The target was the energy transducer TonB from Alishewanella, possibly a single domain of the protein, and the binder was a 121-residue nanobody (VHH).

Target sequence: MEEARAGGEGCATIEYVVTPDYQLHDVVALDASNRFFAREAKAAILKWQWQQLPAGLLTEPVKLQTRFEFCLETVEGRCDPEQLNARTQCRGDDMLPAVGYRVLVRS

Starting nanobody: QVQLQESGGGLVQPGGSLRLSCAASGRGFRAFIMSWFRQAPGKEREFVATAFRNGSRIFYADSVQGRFTVSRDNAKNTVYLQMNSLKPEDTAVYYCAIIRPVPDDDLNLYWGQGTQVTVSS

Folding the sequences together gives this model.
């Protein structure tokens, strides 16, 4: 169960720096619909196993921005990525859908 | 369930050019990082070029800087590698690598099957 989705829907945009050795620095929330979603988005980024990626993808530190759109699929199509991407509360083009299911009415 | 389709490899004379492409398919799929790697016989796979989704973050290996250009078409989920001024040492199998982060899971890394580039007189 993904606890970040248990309380509803929301968004967060997280800015962070990744170094060529895959260390993360300066992880901050630029936007969030509330603090719960900011915390969950930061936790997700910190849990990603960057070290499993091939060496050399980055030749210098890079500042990245990831926008999370937390959504509950209560009806089919509600969490369509194009519809989520069009939302405007949180900034950023690099949108990641974070879709949770609480009750399976339709798959 | 991401499918990668690479194309554009072949045999070319030194000084020639080739353009590689790699298309990722899947409704709603959005690649975070699209990269090219290559592997010559008997050598480790090495980094060639990386393009982030917005196109402003592009990195090249020193050995190809100035000769290769990476670009992407986000509407088509396709990354391209324009290879100019090719040298025999560019001979390798070229692989597309695509990375997509998912919440509460690992970064998902997808590899293409590879396309052969041979630079020979």
């Amino acid at each position: 169960m993904e606890e970040a989705r248990a309380g509803g829907e929301g968004c967060a945009t997280i800015e962070y720096v990744v170094t060529p050795d895959y260390q993360l620095h300066d992880v901050v929330a630029l936007d969030a619909s509330n603090r719960f979603f900011a915390r969950e988005a930061k936790a997700a980024i910190l849990k990603w196993q960057w070290q499993q990626l091939p060496a050399g993808l980055l030749t210098e530190p890079v500042k990245l921005q990831t926008r999370f759109e937390f959504c509950l699929e209560t009806v089919e199509g509600r969490c369509d990525p194009e519809q989520l991407n069009a939302r405007t509360q949180c900034r950023g083009d690099d949108m990641l859908p974070a879709v949770g299911y609480r009750v399976l009415v339709r798959s | 369930q991401v499918q990668l389709q690479e194309s554009g490899g072949g045999l070319v004379q030194p000084g020639g050019s080739l353009r590689l492409s790699c298309a990722a398919s899947g409704r709603g799929f959005r690649a975070f990082i699209m990269s090219w790697f290559r592997q010559a016989p008997g050598k480790e796979r090495e980094f060639v070029a990386t393009a982030f989704r917005n196109g402003s973050r592009i990195f090249y290996a020193d050995s190809v800087q100035g000769r290769f250009t990476v670009s992407r078409d986000n509407a088509k989920n396709t990354v391209y590698l324009q290879m100019n001024s090719l040298k025999p040492e560019d001979t390798a199998v070229y692989y597309c690598a695509i990375i997509r982060p998912v919440p509460d899971d690992d970064l998902n890394l997808y590899w293409g099957q590879g396309t052969q580039v041979t630079v020979s007189s």

Residues were numbered sequentially along each chain, not by an antibody scheme. All structures and binding outcomes here were predicted computationally, and none was measured.

The site on the target centred on W48, W50 and a largely hydrophobic stretch from L53 to L58, extending to strand residues V62 and L64 and to D93, D94 and L96. The starting nanobody engaged it through all three CDRs and framework residues F37, F47 and W111. Each mutant was built from, and compared with, the best design up to that point, termed the template.

## Mutant 1: R27Y/T50V

With R27Y/T50V, the binder was expected to bind less tightly. Position 27 in CDR1 made no stable contact as either residue. In CDR2, valine packed against target L57, which T50 had only grazed, and binder R53 gained contact with target D93. These additions did not explain the decline, although valine did remove a hydroxyl capable of hydrogen bonding. The starting design remained the template.

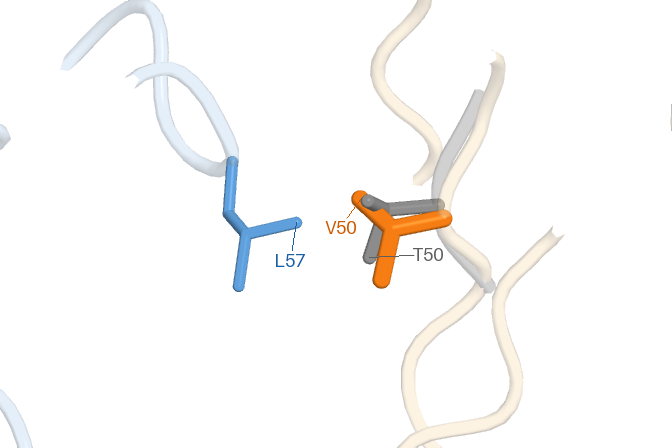
T50V beside target L57, with the old side chain in gray, the new one in orange and target residues in blue. Throughout, dashed lines are the polar contacts of just the one model drawn; the description keeps to bonds found in a majority of the models.

## Mutant 2: D105S

With D105S, the predicted hold on the target tightened. This CDR3 position stayed peripheral: aspartate had brushed target W48, and serine lightly touched K47, W48 and Q49. Elsewhere, binder I33 gained packing on target W50, and binder P103 and D104 on target Y101. Removing a charge from an acidic run may have let the loop settle closer. The mutant became the template.

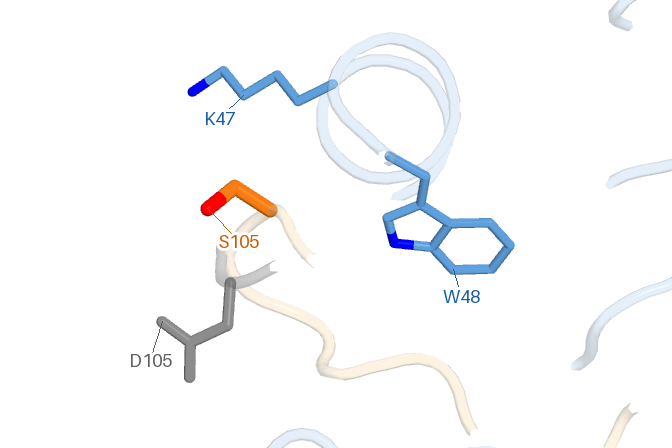
D105S with target K47 and W48.

## Mutant 3: I33A/L109I

The I33A/L109I mutant was predicted to bind more weakly than the template. Alanine in CDR1 no longer reached target W50, whereas isoleucine in CDR3 still packed on target P54. Binder T50 lost a hydrogen bond to the target L57 backbone, and binder P103 and W111 left target Y101 and P54, respectively. Shortening I33 was a plausible cause, but the altered branching at 109 could also have contributed. Neither substitution was kept.

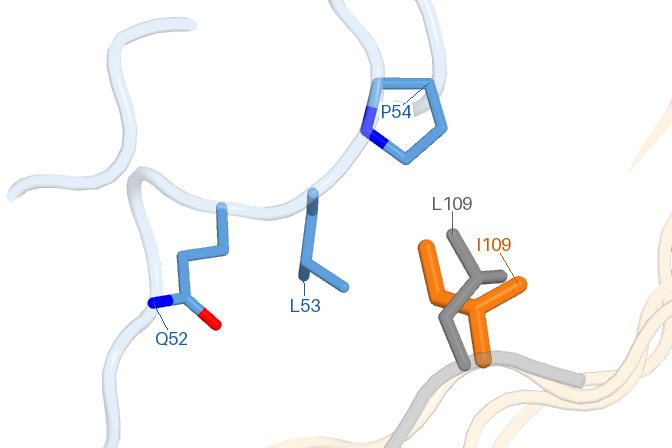
L109I with target Q52, L53 and P54.

## Mutant 4: N54S/N108E

With N54S/N108E, tighter binding was expected. In CDR2, N54 had only skimmed target D94, while serine packed against L64 and D94 and hydrogen-bonded to the Q65 backbone. Binder F52 also gained packing on target W50. Position 108 in CDR3 had no stable contact before or after. The contacts suggested that a smaller polar residue fitted better against the target strand, though N54S was not tested alone. Both substitutions entered the template.

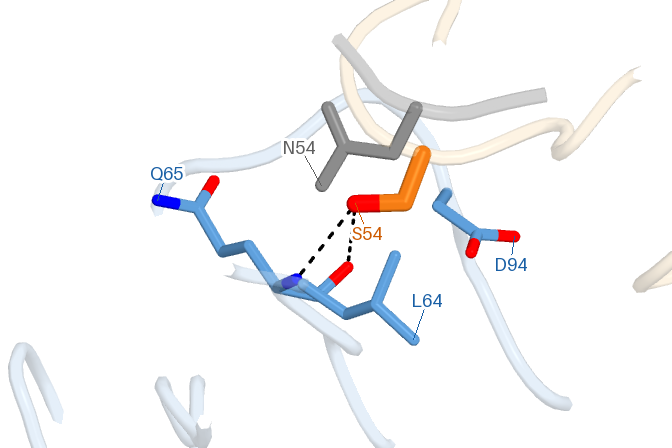
N54S with target L64, Q65 and D94.

## Mutant 5: F32Y/F59W

With F32Y/F59W, the modelled hold loosened greatly. In CDR1, F32 had packed on target W48 and W50; tyrosine instead hydrogen-bonded to Y16 and T66 and touched D94. In CDR2, tryptophan retained target L58 and V62 but lost T59 and E60. Binder S54 gained a backbone hydrogen bond to target D94, but binder R30, I33 and T50 lost their interactions with target M95, W50 and L57. The new polar bonds apparently did not repay the lost packing, and the template was retained.

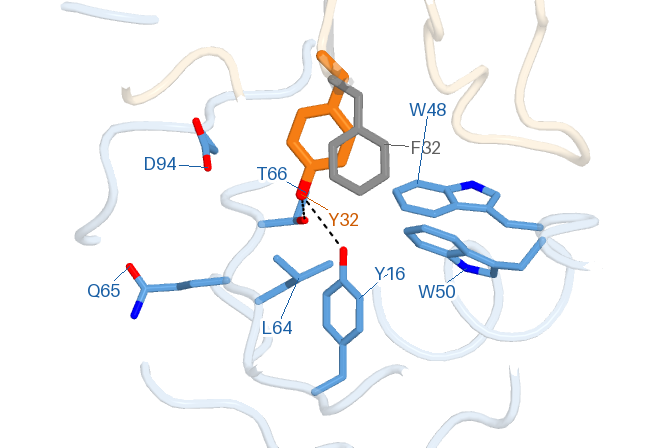
F32Y with target Y16, W48, W50, L64, Q65, T66 and D94.

## Mutant 6: F59L/P103G

The F59L/P103G mutant was computed to bind less tightly. Leucine preserved most of the F59 contacts but missed target T59. In CDR3, glycine gave up the packing of P103 on target L96, A98 and Y101, and probably made the loop more flexible. Binder I33 and F52 shifted from target W50 to L57 and V62, binder F47 reached target T59, and binder R53 lost its salt bridge to target D94. The pair was discarded.

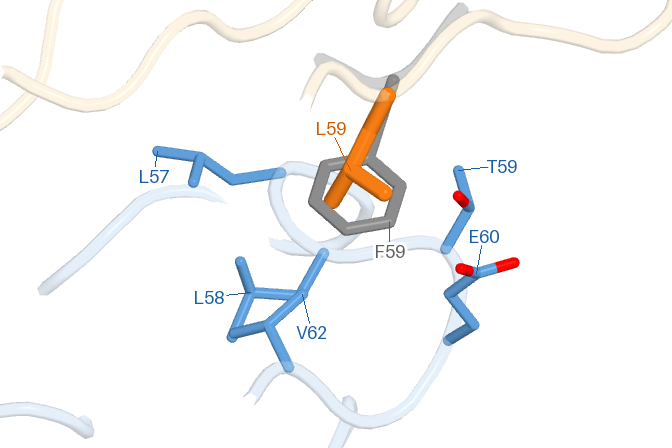
F59L with target L57, L58, T59, E60 and V62.

## Mutant 7: L107Y

With L107Y, the binder was expected to bind far less tightly. In CDR3, tyrosine kept leucine's contacts with target W48, W50 and L53 and added Q49, while binder F32 gained target D94. However, binder R30 and S54 lost hydrogen bonds to the target M95 and Q65 backbones, and the salt bridge from binder R53 to target D94 broke. Accommodating a hydroxyl in this hydrophobic patch may have shifted the other loops. The substitution was not kept.

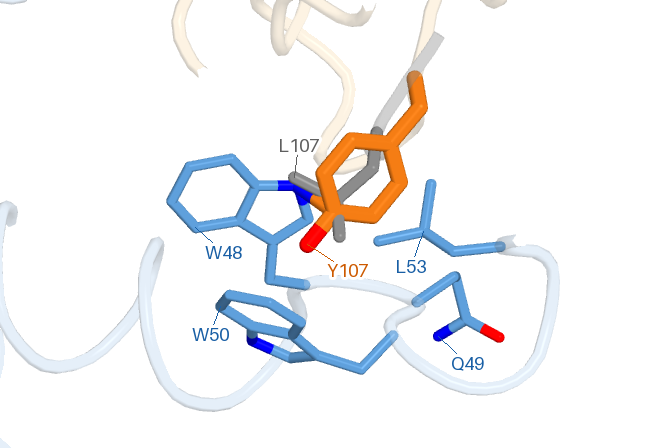
L107Y with target W48, Q49, W50 and L53.

## Mutant 8: S35G/L107Q

With S35G/L107Q, the predicted hold weakened sharply. Glycine in CDR1 lost the slight contact of S35 with target L57, and glutamine only brushed the patch that L107 had packed against. Binder F32 gained target D94, but binder I33, R53 and P103 lost interactions with target W50, D94 and L96. The result was consistent with polar groups being unwelcome at 107, although S35G may have shared the cost. The template stood.

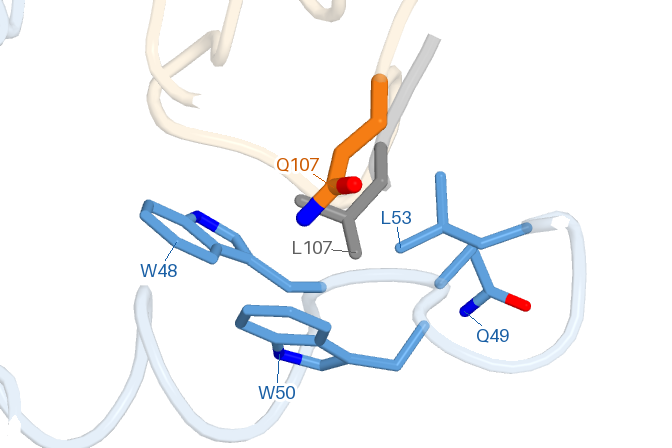
L107Q with target W48, Q49, W50 and L53.

## Mutant 9: R57H/L107F

The R57H/L107F mutant was predicted to bind more tightly than the template. In CDR2, histidine stayed on target V62 and exchanged a salt bridge with E60 for a hydrogen bond to the K63 backbone. F107 packed on target W48, Q49, W50 and L53, and binder P103 gained a backbone hydrogen bond to W48. Binder F32 left target W48, the salt bridge from binder R53 was lost, and binder D106 lost a hydrogen bond to target Q49.

Phenylalanine reached the same residues as tyrosine had, suggesting that the hydroxyl, more than the ring, had been the liability. The gain could not be assigned to either substitution alone, and both were carried forward.

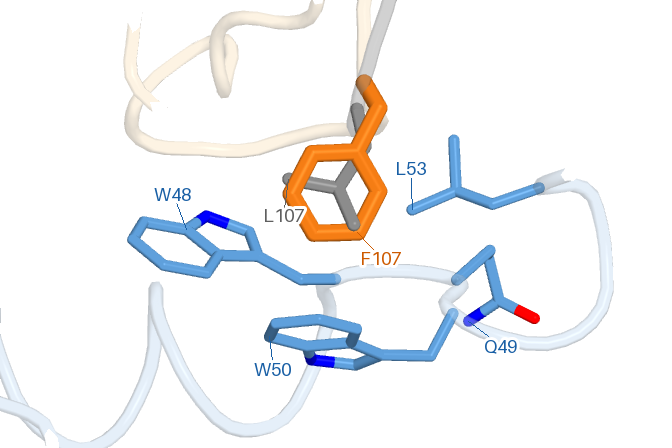
L107F with target W48, Q49, W50 and L53.

## Mutant 10: R53H/F59N

With R53H/F59N, weaker binding was expected. Histidine in CDR2 kept target D94 and added D93, and binder F32 also reached D94. Asparagine replaced the broad packing of F59 with hydrogen bonds to target T59 and the G56 backbone. Binder T50 and S54 lost their hydrogen bonds to the target backbone, and S54 left target L64. Polar bonds again seemed a poor exchange for a well-packed ring, and neither substitution was adopted.

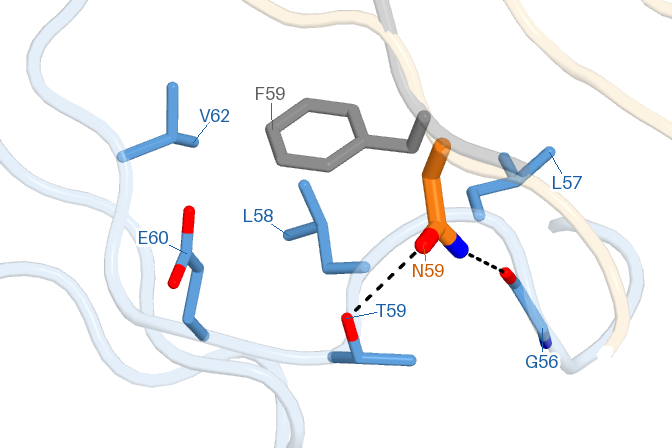
F59N with target G56, L57, L58, T59, E60 and V62.

## Mutant 11: R30S/D106G

With R30S/D106G, the computed hold slackened. Serine in CDR1 lost the hydrogen bond that R30 had made to the target M95 backbone, presumably being too short. Glycine in CDR3 only grazed target W48 and Q49, whereas D106 had packed on Q49. Binder F52 also lost target W50 and L58, and binder S54 lost target L64. The template was unchanged.

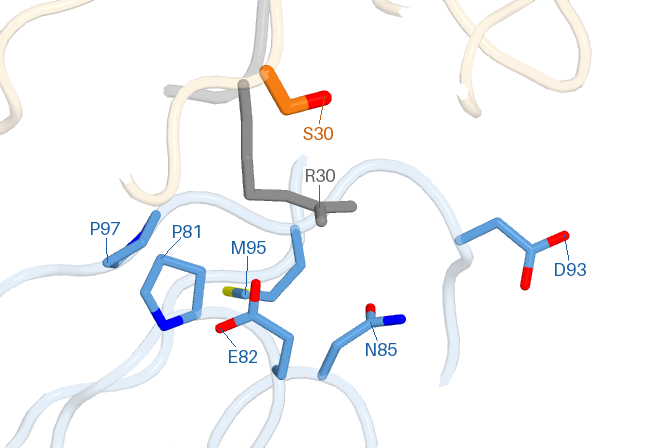
R30S with target P81, E82, N85, D93, M95 and P97.

## Mutant 12: G28S

The G28S mutant was predicted to bind about as tightly as the template. Serine in CDR1 packed against target P81, which glycine had scarcely reached. This small contact at the rim apparently added little, and G28 was retained.

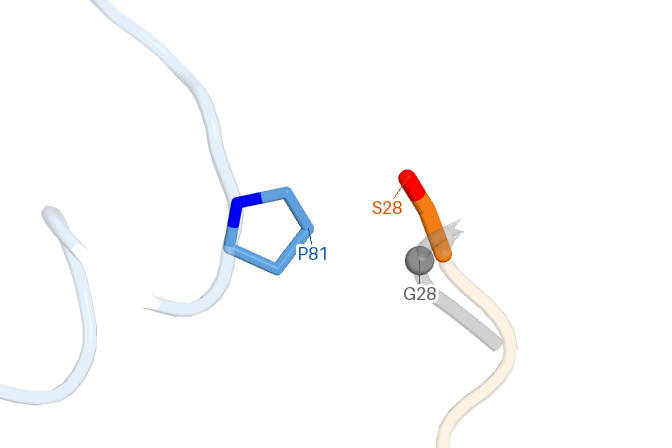
G28S with target P81.

## Mutant 13: P101F/D104Q

With P101F/D104Q, the binder was expected to bind much less tightly. In CDR3, phenylalanine kept target W48 but traded L96 for W50, while glutamine kept target Y101 but lost the salt bridge to K47. Binder R30, R53 and H57 gained interactions with target P97, D94 and L64, yet binder F52 left target W50 and binder S54 left target L64 and Q65. The bulky ring may have displaced CDR2, with the lost charge a possible further cost. Both were discarded.

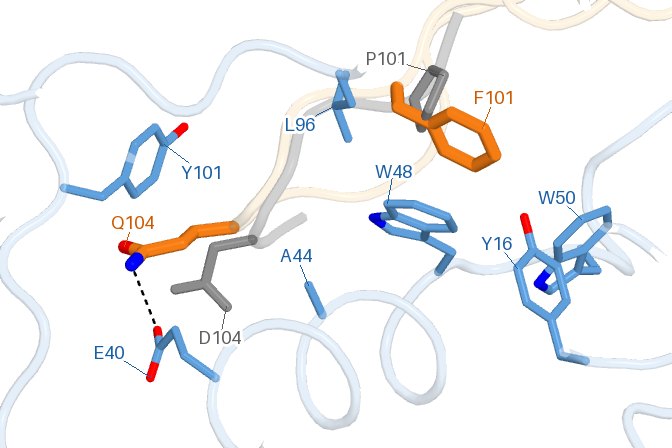
P101F/D104Q with target Y16, E40, A44, W48, W50, L96 and Y101.

## Mutant 14: S105G

With S105G, the modelled hold was essentially unchanged. Serine had lightly touched target K47 and W48. Glycine formed a backbone-to-backbone hydrogen bond with target Q49, while binder V102 and P103 lost their backbone bonds to target W48. These changes appeared to cancel, suggesting that the earlier gain at 105 owed more to removing aspartate than to adding serine. S105 was kept.

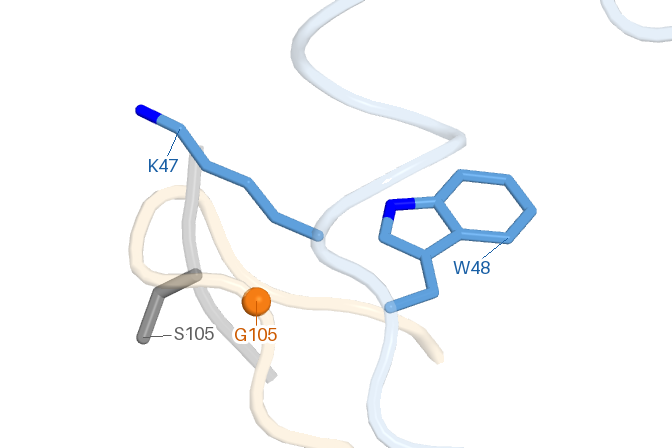
S105G with target K47 and W48.

## Mutant 15: F52D/F59I

The F52D/F59I mutant was predicted to bind far more weakly. No reliable binding arrangement emerged, so new contacts could not be assigned. In the template, these CDR2 rings had covered target W50, L58 and L64 (F52) and L58, T59, E60 and V62 (F59). Placing a charge against hydrophobic residues while removing both rings probably undermined this side of the interface. The template was retained.

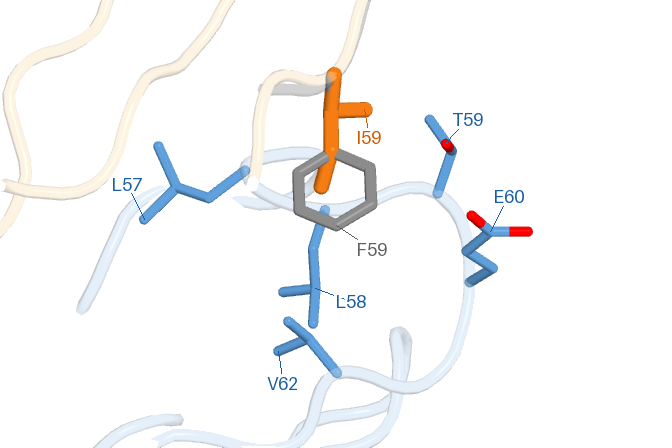
F59I, laid onto the earlier design's pose, with target L57, L58, T59, E60 and V62.

## Mutant 16: F32I/S35E

With F32I/S35E, much weaker binding was expected, and the position of the binder was again uncertain. In the template's CDR1, F32 had packed on target W50 and S35 had lain just within reach of target L57. Losing the ring, introducing a larger, charged residue beside leucine, or both could have been responsible. Neither substitution was kept.

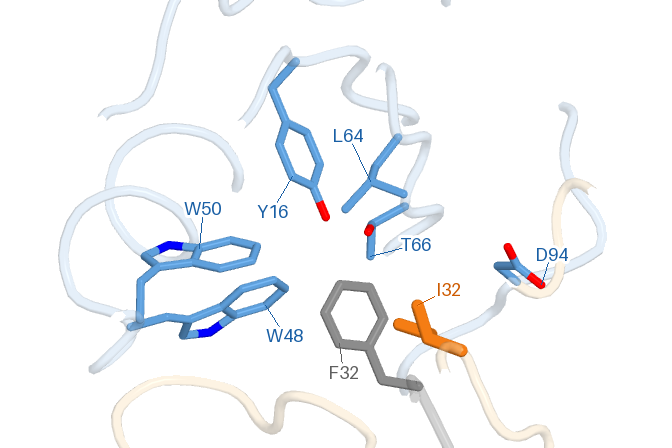
F32I with target Y16, W48, W50, L64, T66 and D94.

## Final design and preferences of the target

The best design was mutant 9, carrying N54S/R57H/D105S/L107F/N108E. It was predicted to bind far more tightly than the starting nanobody, with a confidently modelled interface.

Final nanobody: QVQLQESGGGLVQPGGSLRLSCAASGRGFRAFIMSWFRQAPGKEREFVATAFRSGSHIFYADSVQGRFTVSRDNAKNTVYLQMNSLKPEDTAVYYCAIIRPVPDSDFELYWGQGTQVTVSS

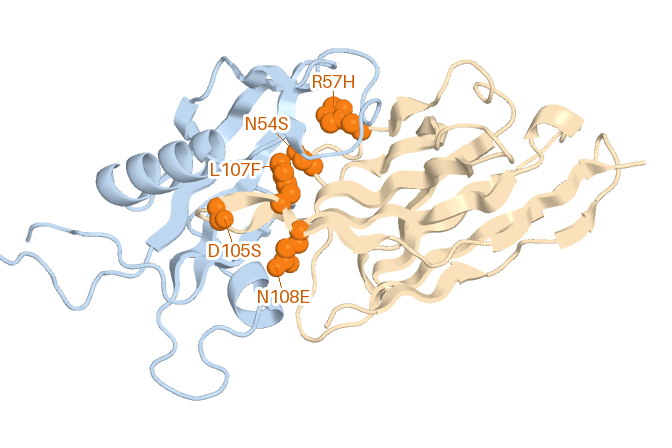
The whole final complex, with the target in pale blue, the binder in pale orange and side chains differing from the start as orange spheres.

The predictions favored a hydrophobic centre. Binder F32, I33, F52 and F107 gathered around target W50, and F59 covered target L58 to V62. Binder F37, F47, I99, L109 and W111 packed along target L53 to L57, though most of these were never varied. Prolines at binder 101 and 103 lay against target L96.

Around this centre, the predictions favored polar groups that reached the target backbone: binder R30 to M95, T50 to L57, a small serine at 54 to Q65, and H57 to K63. Acidic binder D104 paired with target K47, whereas position 105 preferred a small, neutral residue.

The clearest feature to avoid was tyrosine at binder 107. Every mutant that replaced binder F32, F59 or either proline, or put a charge at 35 or 52, also fared worse, although each carried a second substitution. Overall, the predictions favored preserving nonpolar packing over exchanging it for additional hydrogen bonds.